# Editing a minibinder against a DUF2945 protein

The target is a DUF2945 domain-containing protein from Paenibacillus.

Target sequence: MSKFKKGDAVQWTSQGQGRTTTKRGTVHIKVLAMRNPGHFLPEGTKKSHIKFDLRVAEFERFIIAVPRGGKSQIIDYYCPRPSLLQLVEEGDNQ

Starting minibinder: NVREGLSPRQKRELERAKRIAIPLSGIIGALMMRVDALIARSRGRRRRAYRRLHRRLKRIFDPLNEIIQA

Here is the predicted structure of the unmutated complex.
């Protein structure tokens, strides 16, 4: 059973350059096992906006769309390990 | 969401469509991988022609993926 679907708000924590960063984004698409993830990106996506290796994996995974924010219209695409992804709960029950 | 508004009959039809879309998307994806290799090995007019072919294949591929994701 798929853990996430297109449109889900998700977050994950990554480490880089000695720092821990939490990123949030929206599930863009599920990539089935053994498929080229580059084929699942929007047409014309620039290589500089692809923040993961375009390698085939033996497990399904999810491409996450992350806007850069501010006044930028740029969307970066990530593909974290599925086990790192957590749904972001809407804060309607505070 | 698209699935939220579907009747039980429409949901069954969607599941049947998924059963066809998954292998078909695999075939199209394999073709796209071959075209990717041709693009990488070509220049000029030939490269532009292969890129056009890739775009046409992706126009078939993307709707199949929307069905699979639904």
């Amino acid at each position: 059973m798929s853990k996430f679907k297109k449109g889900d708000a998700v977050q994950w924590t990554s480490q880089g350059q000695g720092r821990t960063t939490t990123k949030r984004g929206t599930v863009h698409i599920k990539v089935l096992a053994m498929r080229n993830p580059g084929h699942f990106l929007p047409e014309g996506t620039k290589k500089s906006h692809i923040k993961f290796d375009l390698r085939v994996a033996e497990f399904e995974r999810f491409i996450i769309a992350v806007p850069r924010g501010g006044k930028s219209q740029i969307i970066d695409y990530y593909c974290p390990r599925p086990s790192l992804l957590q749904l972001v709960e809407e804060g309607d029950n505070q | 969401n698209v699935r939220e508004g579907l009747s039980p009959r429409q949901k069954r039809e969607l599941e049947r469509a998924k059963r066809i879309a998954i292998p078909l998307s695999g075939i199209i994806g394999a073709l796209m991988m071959r075209v990717d290799a041709l693009i990488a090995r070509s220049r000029g007019r030939r490269r532009r022609a292969y890129r056009r072919l890739h775009r046409r294949l992706k126009r078939i591929f993307d709707p199949l993926n929307e069905i699979i994701q639904a």

All structures and binding outcomes here come from computation, not from experiment.

## 1. F61L

Phe61, in the binder's second helix, packs against the target's His39 and Phe40. The variant ranks about level with the starting design, which remains the running best. Leu61 only grazes His39, and the binder's Met33, Arg55 and Lys58 also lose packing contacts. The contacts do not explain why this costs so little.

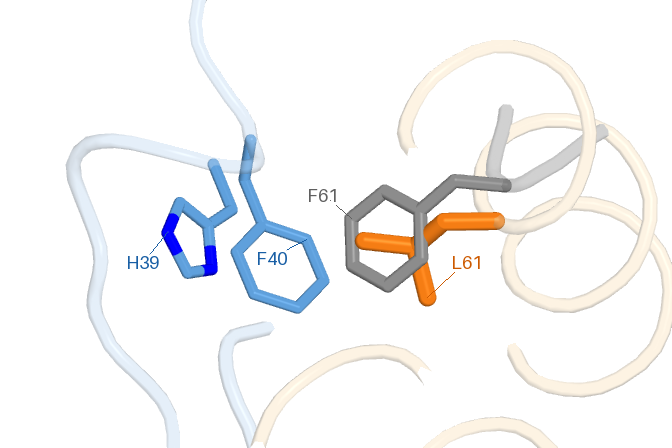
F61L beside the target's His39 and Phe40, with the old side chain in gray, the new one in orange and target residues in blue. In every panel, a dashed line is a polar contact in that particular model; a bond that most other predictions lack is treated as absent in the text.

## 2. R3E + M32F

The binder's Arg3 lies in a loop without steady target contact, while Met32, in the first helix, packs against the target's His39. The variant ranks worse and is set aside. Glu3 brushes the target's Met1, and Phe32 still meets His39, but the binder's Met33 and Asp36 lose their hold on that histidine. The rigid ring may crowd its neighbors, although the charge reversal could also contribute.

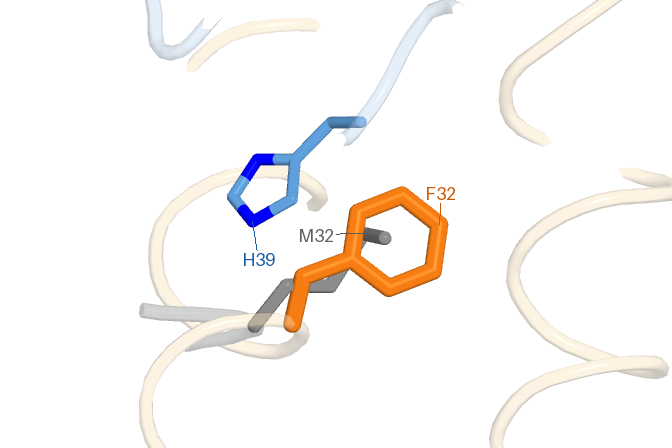
M32F beside the target's His39.

## 3. Q69R

Gln69, near the end of the binder's second helix, packs against the target's Ile29 and Lys30 and hydrogen-bonds to the Lys30 backbone. Predicted affinity decreases sharply, and the edit is dropped. The variant has no reliable placement on the target. Arginine probably suits this spot poorly because it brings a long, positive side chain toward a lysine.

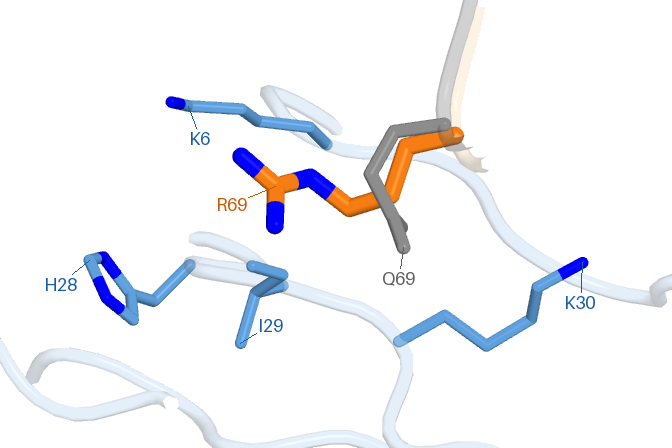
Q69R laid onto the earlier design's pose, near the target's Lys6, Ile29 and Lys30.

## 4. S25A + N65T

The binder's Ser25, in the first helix, hydrogen-bonds to the target's Arg35, and Asn65, in the second, rests against the target's Phe40. The variant ranks far lower and is discarded. Its position on the target is uncertain. Alanine lacks the bonding hydroxyl, and branched threonine may fit awkwardly in the helix, so either edit could be responsible.

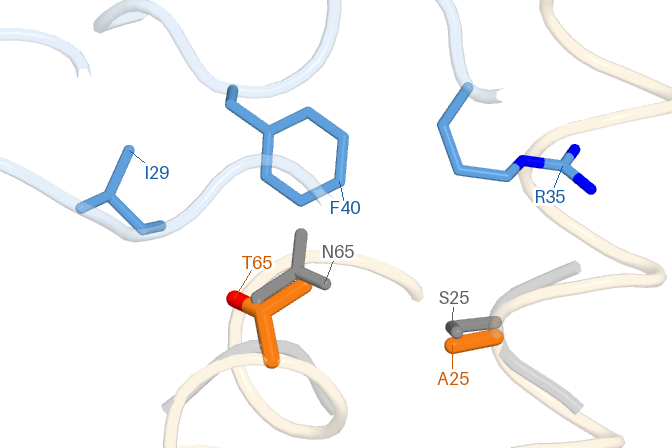
S25A + N65T with the target's Ile29, Arg35 and Phe40.

## 5. I22F + Q69A

The binder's Ile22 packs against the target's Leu32 and bonds through its backbone to Arg35; Gln69 holds the target's Ile29 and Lys30. The modelled interaction gets weaker, so neither edit is kept. No dependable binding arrangement emerges. Alanine cannot replace the amide's hydrogen bond, and phenylalanine may be too bulky, but their effects cannot be separated.

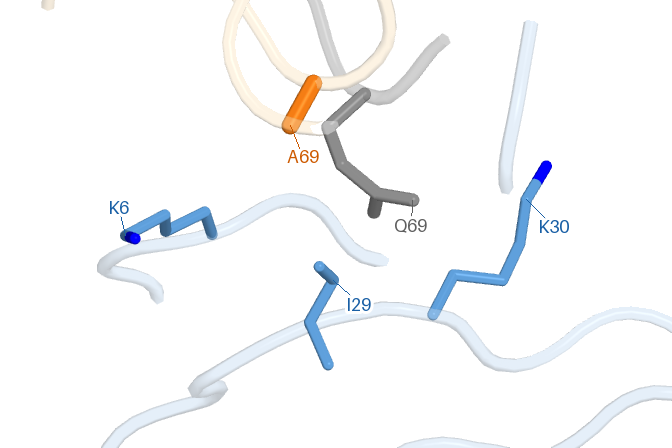
Q69A near the target's Lys6, Ile29 and Lys30.

## 6. G26S + K58G

The binder's Gly26 lightly touches the target's Arg35. Lys58, in the second helix, hydrogen-bonds to the backbone of the target's His39 and Leu41 and lies against Glu43. By the score this variant is far inferior, and the starting design stands. The complex cannot be placed with confidence. Glycine removes the bonding amino group and tends to loosen helices, a plausible cause, though Ser26 might also crowd the interface.

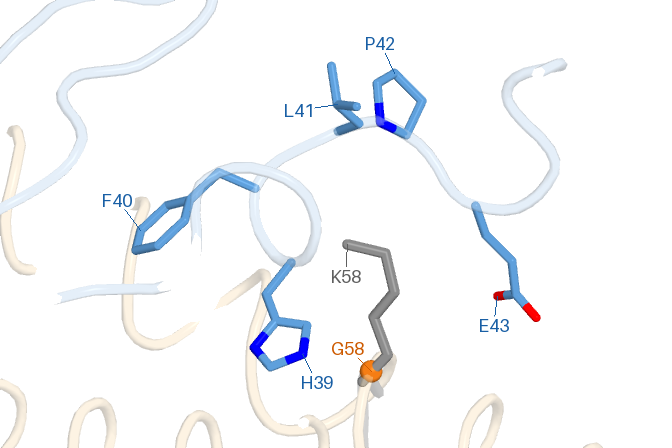
K58G laid onto the earlier design's pose, beside the target's His39, Leu41 and Glu43.

## 7. Q69N

This edit shortens the binder's Gln69, which contacts the target's Ile29 and Lys30, by one carbon. Predicted affinity is essentially unchanged, and Gln69 stays. Asn69 preserves both the packing and the hydrogen bond to the Lys30 backbone. Set beside the arginine result, this suggests that a neutral amide matters more than its exact length.

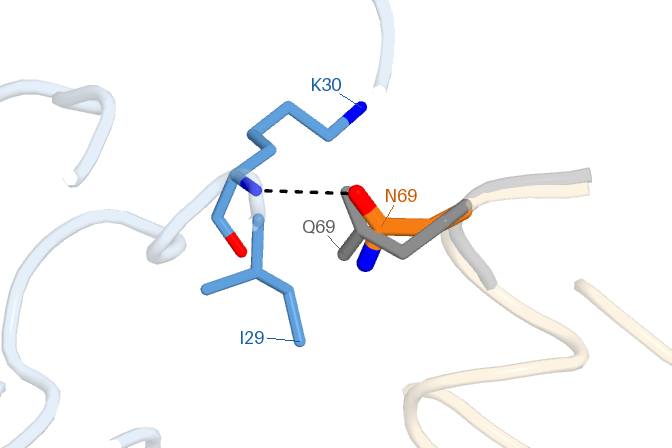
Q69N beside the target's Ile29 and Lys30.

## 8. S25W + I68M

The binder's Ser25 hydrogen-bonds to the target's Arg35, and Ile68, in the second helix, packs against the target's Leu32. The variant ranks lower and is not retained. Trp25 lies against Leu32 and Arg35, while Met68 has no steady contact. The binder's Asp36 gains a bond to the target's Asn36, but Ile22 loses its backbone bond to Arg35 and Phe61 leaves His39. The new packing apparently fails to repay these losses.

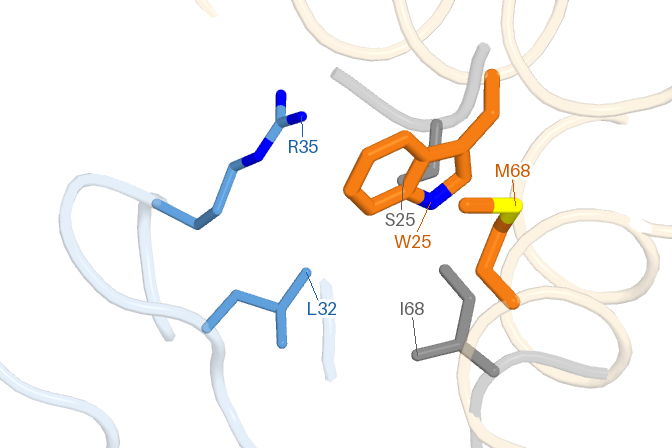
S25W + I68M with the target's Leu32 and Arg35.

## 9. R3Q + M33D

The binder's Arg3 has no steady partner, and Met33, in the first helix, packs against the target's His39. Predicted affinity increases greatly, making this variant the running best. Gln3 remains out of contact, whereas Asp33 keeps the packing and adds hydrogen bonds to the target's Asn36 and His39. Matching these polar side chains with a polar partner is the likely benefit, although neither edit is tested alone.

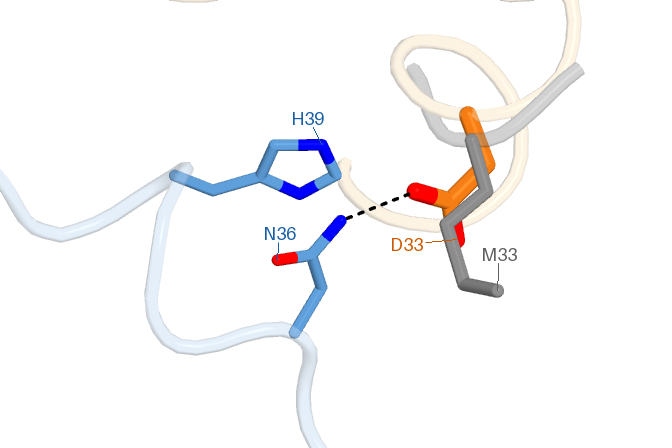
M33D beside the target's Asn36 and His39.

## 10. D36E + H54R

The binder's Asp36, in the first helix, hydrogen-bonds to the target's His39, while His54, in the second, only skims the target's His39 and Glu43. The modelled interaction gets stronger, and both edits join the running best. Glu36 keeps the hydrogen bond and Arg54 forms a salt bridge with Glu43, though the binder's Asp33 stops packing against His39. The longer acid, the added charge pair or both may help.

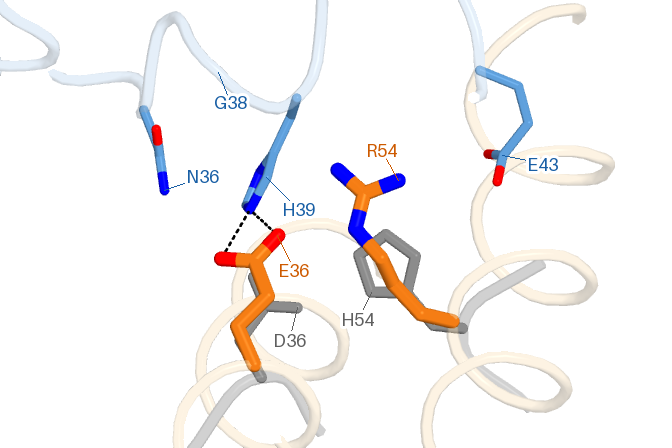
D36E + H54R with the target's Asn36, His39 and Glu43.

## 11. R55K + F61L

In the binder's second helix, Arg55 lies against the target's Glu43, and Phe61 against the target's His39 and Phe40. This pair ranks worse than the running best and is dropped. Lys55 still meets Glu43, but Leu61 scarcely reaches His39, and the binder's Arg54 loses its salt bridge. Because F61L alone was neutral earlier, R55K may be the cause, though leucine could behave differently in this altered background.

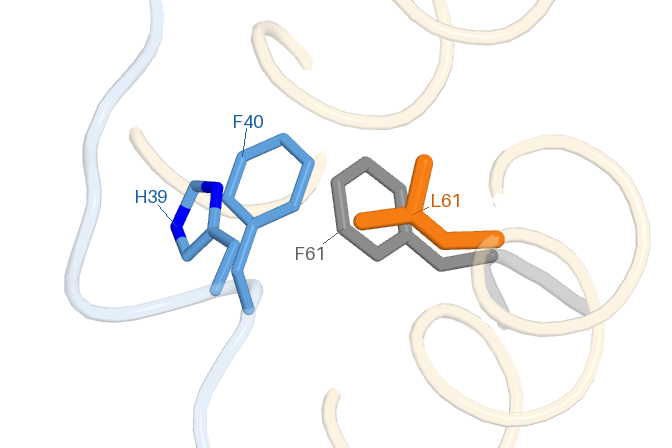
F61L with the target's His39 and Phe40.

## 12. D33N

The binder's Asp33 hydrogen-bonds to the target's Asn36 and His39, and this edit removes its charge while preserving its shape. The ranking hardly moves, so Asp33 is retained. Asn33 bonds to the same residues, which suggests that this position needs short-range hydrogen bonding more than negative charge.

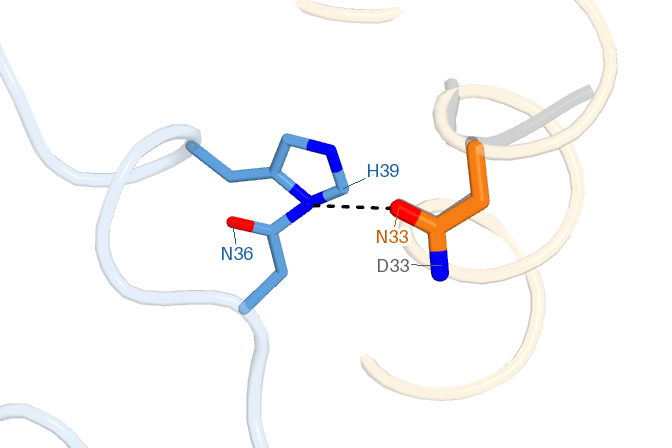
D33N beside the target's Asn36 and His39.

## 13. G29Q + E36N

In the binder's first helix, Gly29 makes only glancing contact with the target's His39, and Glu36 hydrogen-bonds to it. The modelled interaction gets much weaker, and the running best is unchanged. Gln29 packs against the target's Arg35 and His39 and bonds to the target's Asn36 backbone. However, the binder's new Asn36 hardly reaches His39, Asp33 loses its bond to the target's Asn36, Arg54 its salt bridge, and Lys58 its bond to the His39 backbone. Glutamine may wedge the surfaces apart where glycine allowed a close approach, and shortening Glu36 may add to the damage.

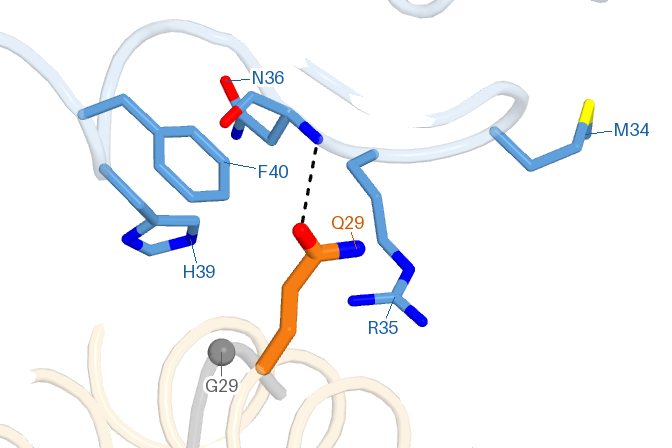
G29Q among the target's Arg35, Asn36, His39 and Phe40.

## 14. P63A

Pro63 sits within the binder's second helix and makes no steady target contact. The variant is superior by the score and becomes the running best. Ala63 makes no steady contact either, and the binder's Arg54 even loses its salt bridge to the target's Glu43, so contacts do not explain the gain. Proline lacks the backbone NH that helices use for hydrogen bonding, and alanine probably steadies the helix carrying Lys58, Phe61 and Gln69.

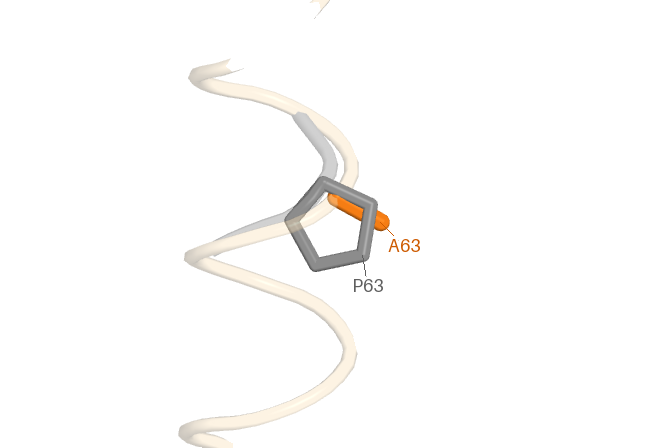
P63A, with no target residue close enough to be drawn.

## 15. I22V + F61V

The binder's Ile22 bonds through its backbone to the target's Arg35, and Phe61 packs against the target's His39 and Phe40. Predicted affinity decreases, and both edits are discarded. Val22 keeps the bond and packs against the target's Leu32, and the binder's Gly29 gains a backbone bond to His39. Val61, however, loses Phe40 and only brushes His39. Valine's short reach or weaker helix preference may be responsible, but neither edit is isolated.

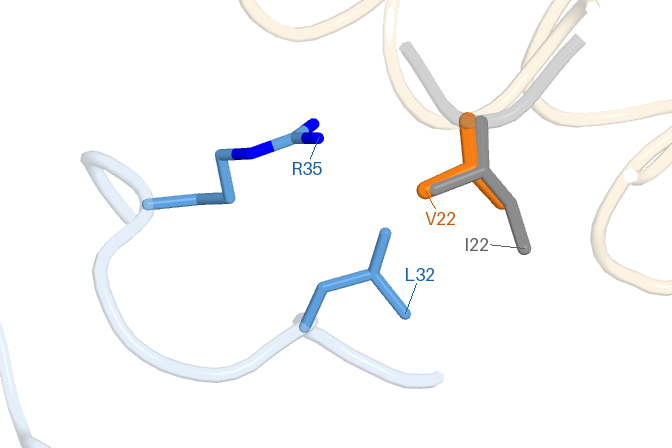
I22V near the target's Leu32 and Arg35.

## 16. S25E + F61Y

The binder's Ser25 hydrogen-bonds to the target's Arg35, while Phe61 rests on the target's His39 and Phe40. The variant ranks below the running best and is not kept. Glu25 forms a salt bridge with Arg35, Tyr61 preserves the aromatic packing, and the binder's Ile22 regains contact with the target's Leu32. Yet the binder's Lys58 loses its contacts with Leu41 and Glu43, and Ile68 leaves Leu32. The larger side chains may shift the second helix out of position.

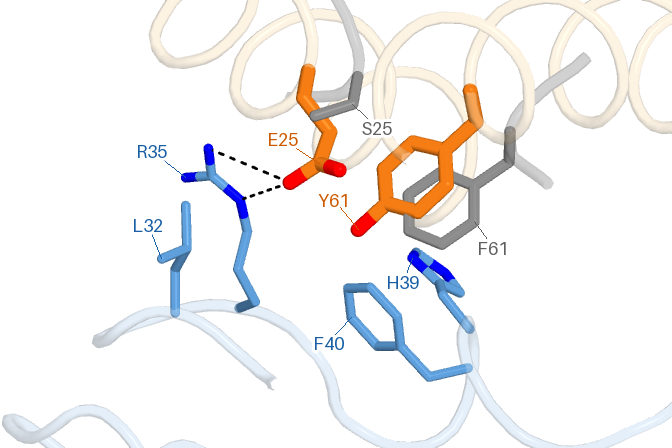
S25E + F61Y with the target's Leu32, Arg35, His39 and Phe40.

## 17. I60P

Ile60, in the binder's second helix, has no steady contact with the target. The modelled interaction gets weaker, and Ile60 stays. Pro60 has no steady contact either, and the binder's Arg54 recovers its salt bridge with the target's Glu43. Proline probably distorts the helix next to Phe61, mirroring the result at position 63.

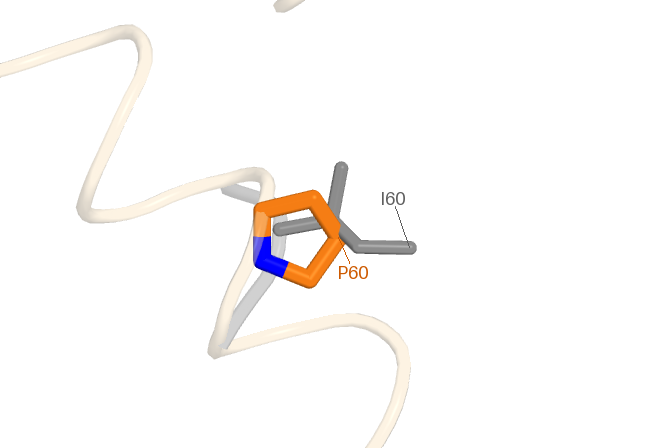
I60P, with no target residue near enough to be drawn.

## What this target wants from a binder

The best design overall is variant 14, which carries R3Q + M33D + D36E + H54R + P63A. It ranks far higher than the starting design, and its interface is predicted with confidence.

Final minibinder: NVQEGLSPRQKRELERAKRIAIPLSGIIGALMDRVEALIARSRGRRRRAYRRLRRRLKRIFDALNEIIQA

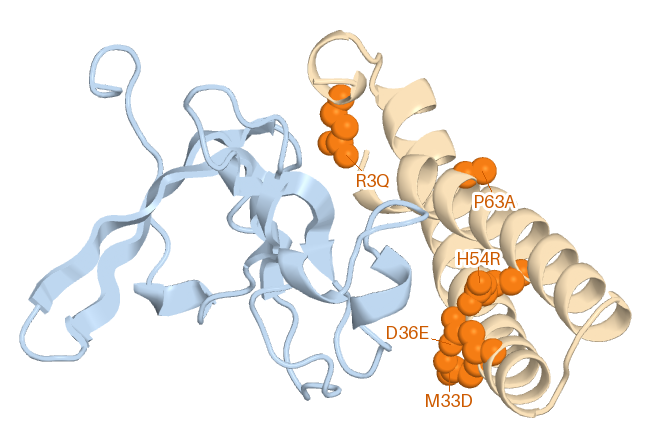
The whole final complex, with the target in pale blue, the binder in pale orange and side chains that differ from the start as orange spheres.

The predictions favor surrounding the target's His39. The binder's first helix supplies packing from Met32 and hydrogen bonds from Glu36 and a short polar residue at 33, aspartate or asparagine, which also reaches the target's Asn36. Ser25 and the Ile22 backbone hold the target's Arg35. Small residues at 25, 26 and 29 appear preferable, though the evidence comes from paired edits.

On the second helix, the predictions favor Lys58 against the target's His39 and Leu41 backbone, with Arg55 beside Glu43. Phe61 covers the target's His39 and Phe40, although leucine is tolerated in the starting design. Asn65 rests on the target's Ile29 and Phe40, Ile68 on Leu32, and a neutral amide at 69 bonds to the Lys30 backbone.

They disfavor arginine at 69, proline within the second helix, and added bulk that displaces existing hydrogen bonds. A salt bridge alone is a poor guide: the one from the binder's Arg54 disappears in the best design and returns in a lower-ranked variant.